# A minibinder against bacterial UDP-glucose 4-epimerase

A proline in a surface loop of the target, bacterial UDP-glucose 4-epimerase, offered a binder both a nonpolar ring and a free backbone carbonyl. The starting design, a 65-residue helical minibinder, used both.

Target sequence: MKKVLVTGGAGFIGSHICENLNKTLDVYVLDNLSNGDLQNIKFINDDHIFIEDIRNKKFLTNIIKEYQFNYIIHLAAVVSVADSILYPELSHEVNARATFDLLDIVRQHHINIEKIIFASSAAVYGNLPTLPKRIDSPVMPISPYAVDKYYGERTLLNYHLLYRLPTVALRFFNVYGPRQKSTSPYSGVISKMFNCYRNRCDFTFYGDGLQTRDYIYINDLVSAVNIVMNIEESNGQVFNVATGKETSLENVFDLFASTVGYSINCHYKDMRSGDIKHSYADISELEKLGYIPKYDLKDGLRNYVKSEGLLV

Starting binder: MTDEQAKAILKALVQEFAENGMSPEEIRAIIRELVKKADSFSKDDRQALVDYLDDNWEELKAFYS

That proline was P185. The binder's F17, M22 and I30 rested against it, and N20 hydrogen-bonded to its backbone. Nearby, binder L13, L34, A38 and F41 gathered around target L86. All structures and binding effects described here were computed, so however plausible, they remain unmeasured predictions.

## E19L+M22E

After E19L+M22E, predicted affinity was far lower. Binder E19 had formed a salt bridge with target R213, and M22 had covered target P185. Leucine cannot pair with arginine, and glutamate suits a nonpolar ring poorly, so either change could have been responsible. No reliable pose emerged, and the start remained the working design.

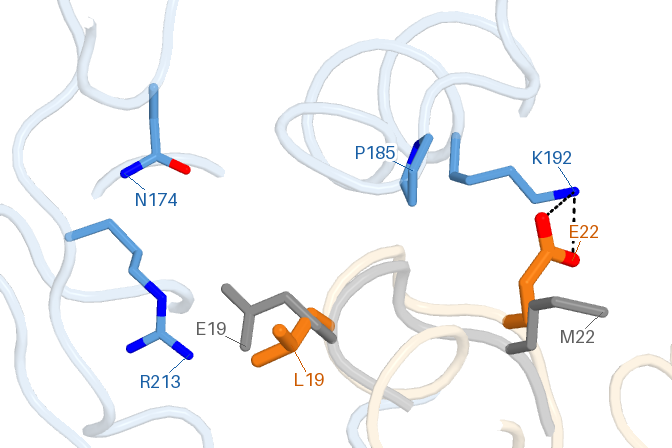
E19L+M22E near target P185, K192 and R213, with old side chains gray, new ones orange and target residues blue. Throughout, dashed lines are the polar contacts of just the one model drawn; the discussion ignores those that don't recur across predictions.

## L13Y+P24G

The verdict on L13Y+P24G was a much weaker predicted binder. Binder L13 had nestled among target A82, I85 and L86, and P24 against target Y206 and M271. Tyrosine may have crowded the first patch, or glycine loosened helix 2, but the pose was too uncertain to tell.

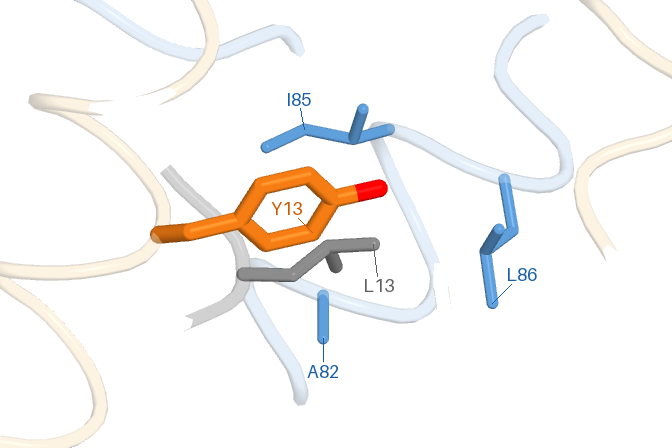
L13Y beside target A82, I85 and L86.

## F63T+S65T

Grafting F63T+S65T onto the working design loosened its modelled grip. Neither residue at position 63 held steady contact with the target, while T65 leaned on target R272, which serine had only grazed. These contacts did not explain the decline.

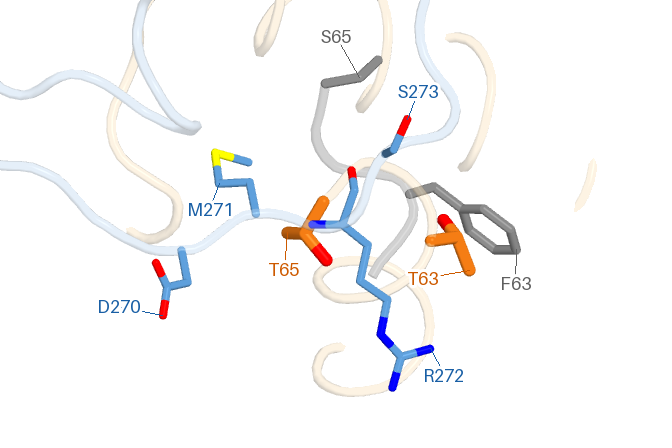
F63T+S65T near target D270 to S273, with the old binder laid onto the new pose.

## L13V+F63M

L13V+F63M hurt predicted binding. The shorter V13 kept leucine's nonpolar partners, and the backbone of M63 hydrogen-bonded to that of target S273. Binder I9 and E16 gained contacts, but K37 and S40 lost their hydrogen bonds to target Y87 and L86, suggesting an unfavorable shift in seating.

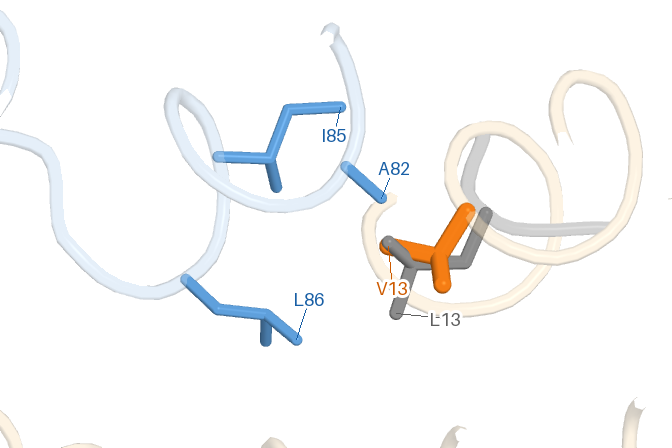
L13V against target A82, I85 and L86.

## F17N+Y64F

With F17N+Y64F, computed affinity fell sharply. Binder F17 had spanned target A82, P185 and Y186, while Y64 lay on target Y206 and M271. No dependable pose was found. Trading a large nonpolar ring for a small amide seemed a likelier cause than removing a hydroxyl.

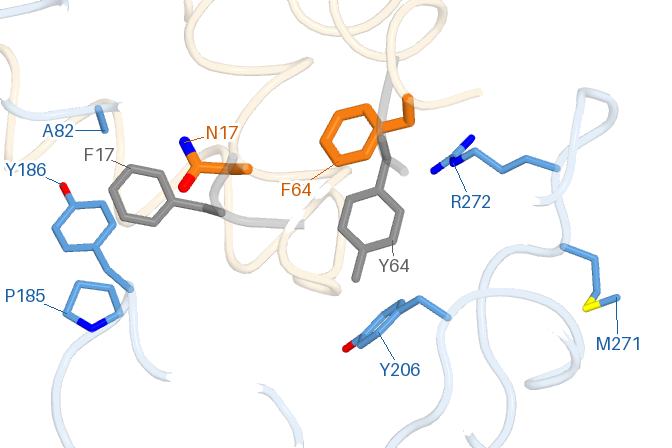
F17N+Y64F with target A82, P185, Y186, Y206 and M271.

## F17A+A62S

F17A+A62S was judged a greatly impaired binder in the predictions. Of the ring's former partners, A17 reached only target Y186, and S62 lost alanine's faint touch on target R272. Other binder residues settled against Y186, but N20 lost its hydrogen bond to target P185. Both replacements of F17 thus pointed to a need for nonpolar bulk, though neither was tested alone.

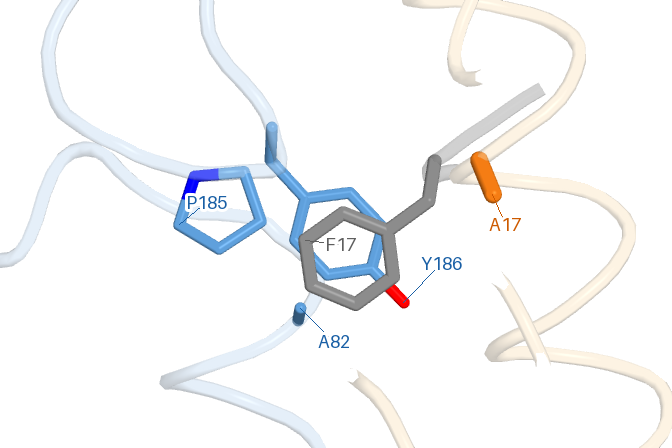
F17A facing target A82, P185 and Y186.

## S23G+S65N

Adding S23G+S65N improved the predicted grip, and this variant became the working design. G23 only brushed target Y206, where serine had packed, while N65 turned a glancing contact with target R272 into a fuller one. Glycine may have eased the turn into helix 2. Contact with R272 seemed an insufficient explanation, since T65 had made it too.

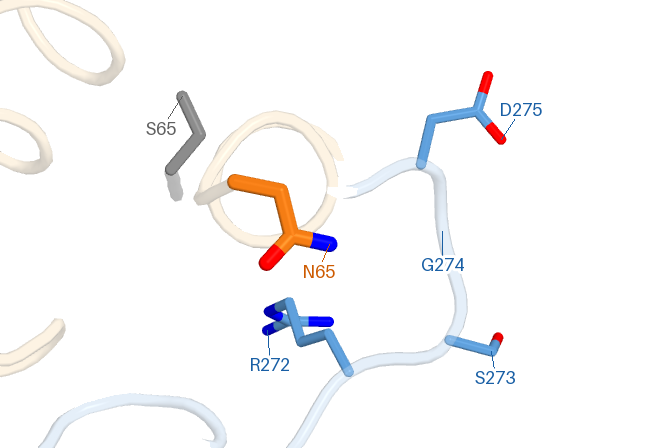
S65N beside target R272 to D275.

## K61R+Y64S

K61R+Y64S neither helped nor hurt modelled binding appreciably, and was not kept. R61 formed a salt bridge with target D270, which lysine had scarcely reached. S64 gave up tyrosine's contacts, by now with target Y206 and R272. Gain and loss may have cancelled, or both may have mattered little.

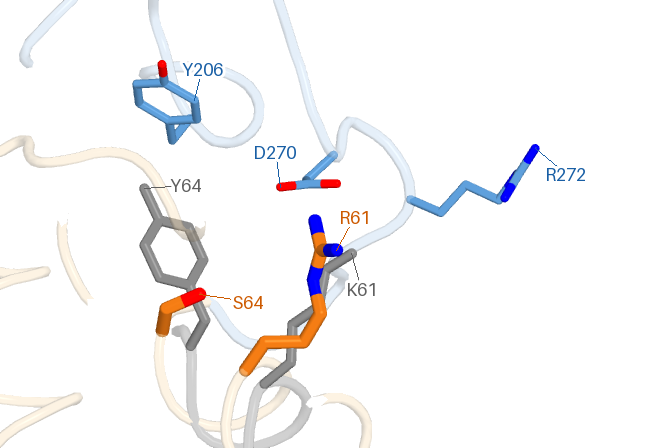
K61R+Y64S near target Y206, D270 and R272.

## A38I+F41I

After A38I+F41I, expected affinity was much lower. I38 still met target L86, but I41 lost the ring's contact with it. The hydrogen bonds from binder K37 and S40 also disappeared. Branched side chains may have distorted this binder loop despite keeping it nonpolar.

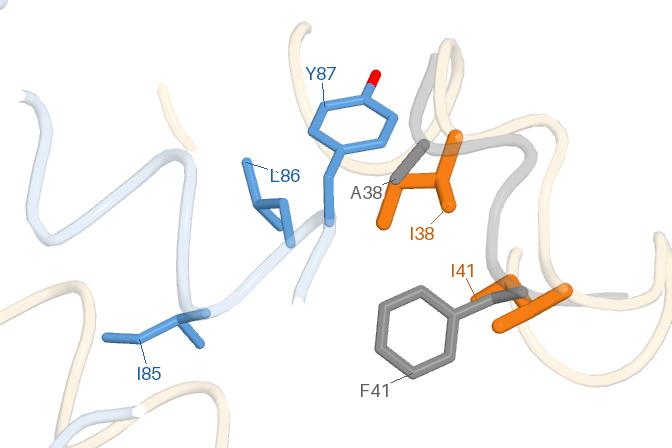
A38I+F41I around target I85, L86 and Y87.

## E19K+S40D

For E19K+S40D, the predicted verdict was a far poorer binder. Reversing the charge at position 19 ended the salt bridge with target R213. D40 stayed against target Y87 but lost serine's hydrogen bond to the target L86 backbone and brought negative charge near target E89. Both changes plausibly contributed.

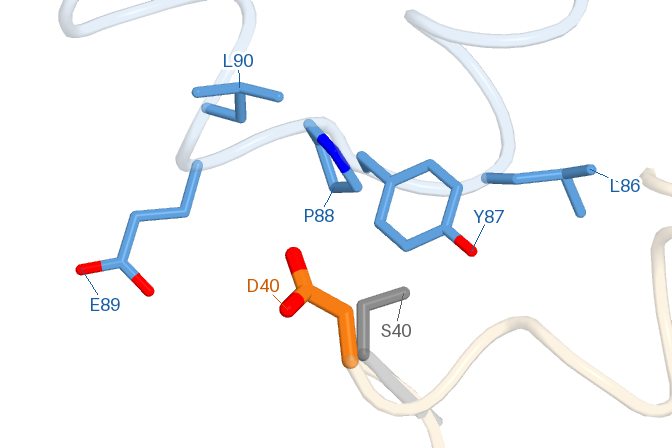
S40D beside target L86, Y87 and E89.

## E16H+S40D

Introducing E16H+S40D greatly weakened the computed hold. H16 lay on target V81 as glutamate had, while D40 again lacked the hydrogen bond and approached target E89. Binder E19 and Y64 gained polar contacts, but M22 left target P185. The recurrence cast suspicion on S40D without clearing E16H.

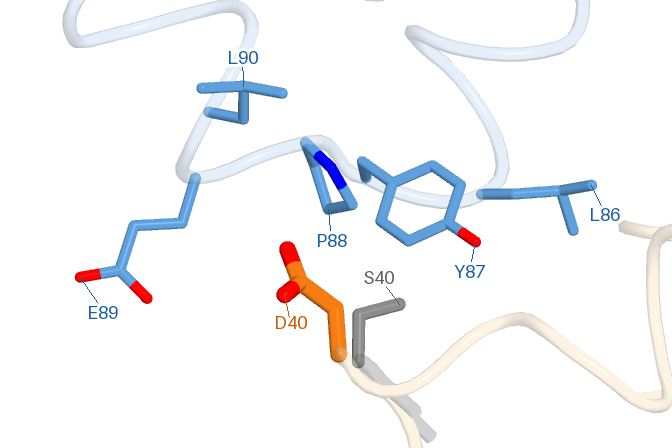
S40D with target L86 to L90.

## L34R+F41P

L34R+F41P hurt predicted binding severely. R34 left target L86 to form a salt bridge with target D83 and a hydrogen bond with target Y186. P41 hardly reached L86, binder A38 slipped off it, and K37 lost its hydrogen bond. Uncovering the leucine probably outweighed the polar gains.

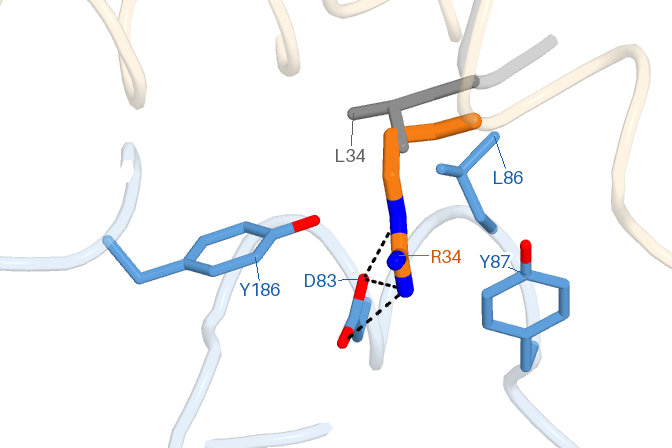
L34R among target D83, L86, Y87 and Y186.

## M22Y+G23W

Following M22Y+G23W, modelled affinity dropped steeply. Y22 kept methionine's contact with target P185 and hydrogen-bonded to the target backbone at S184 and P185. W23 covered target T204 and Y206, and binder E26 paired with target K192. The richer contacts did not explain the result, though two large rings may have strained the short loop.

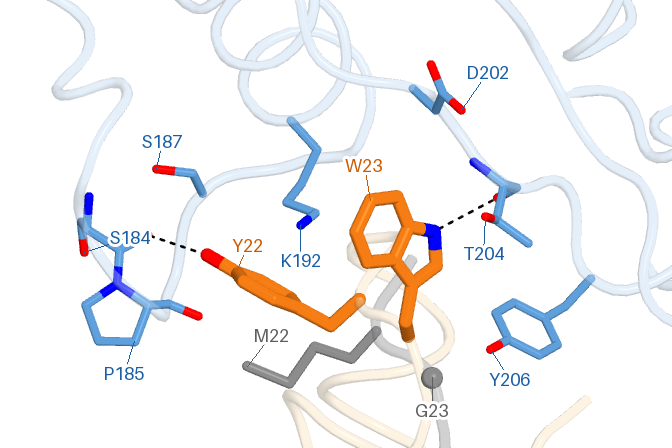
M22Y+G23W near target S184, P185, K192, T204 and Y206.

## G23I+Y64R

G23I+Y64R was rated a roughly equivalent binder by prediction, and the working design stood. I23 reached target T204, while R64 left target Y206 and stayed against the like-charged target R272. New contacts from binder A18 and I27 to Y206, and a salt bridge from E25 to target K269, may have offset any repulsion.

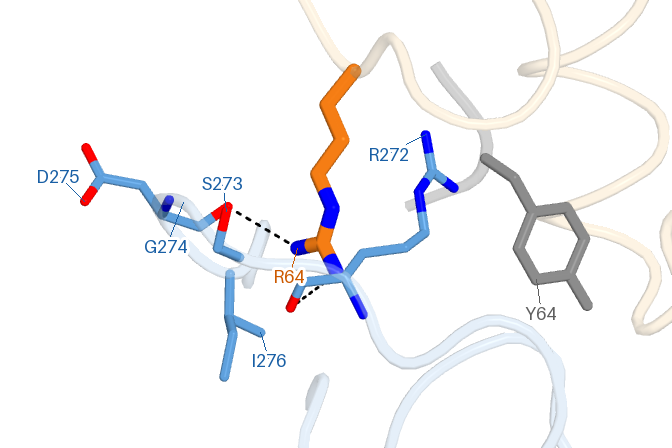
Y64R beside target R272 to I276, with the old binder laid onto the new pose.

## L34K+Y64R

Grafting on L34K+Y64R tightened the predicted grip, and both changes were kept. K34 exchanged target L86 for target Y186, lying against it and donating a hydrogen bond. R64 only skimmed target Y206, D270 and R272. K34 seemed the likelier contributor, although it was never isolated. R34 had also reached Y186, but here F41 and the neighboring loop contacts survived.

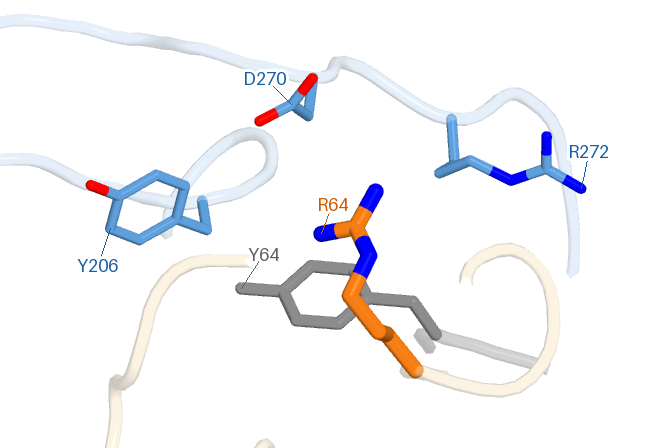
Y64R near target Y206, D270 and R272.

## The resulting design

The best design carried S23G+L34K+Y64R+S65N. It had a confidently modelled interface and was predicted to bind far better than the start.

Final binder: MTDEQAKAILKALVQEFAENGMGPEEIRAIIREKVKKADSFSKDDRQALVDYLDDNWEELKAFRN

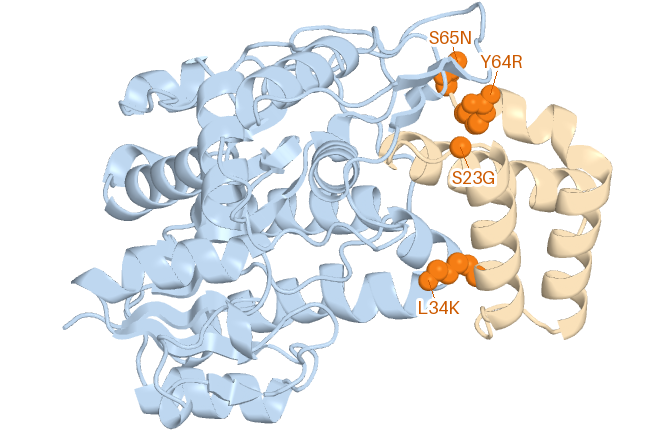
The whole final complex, with the target pale blue, the binder pale orange and side chains that differ from the start as orange spheres.

## What this target wants from a binder

Because changes came in pairs, these preferences are inferences. The predictions favored nonpolar cover over two target patches: binder L13, A38 and F41 around L86, and binder F17, M22 and I30 around P185. Binder P24 extended that cover to target Y206.

They also favored precise polar partners: an acid at binder position 19 for target R213, N20 and S40 for the target backbone at P185 and L86, and the K37 backbone for target Y87. Lysine at 34 suited target Y186 when F41 was retained. Position 64 was more permissive, and the best design had glycine at 23 and asparagine at 65.

The predictions argued against shrinking F17, replacing L13 or F41, removing the acid at 19, placing an acid near target E89, or putting large rings at both 22 and 23. Extra contacts alone did not ensure better predicted binding.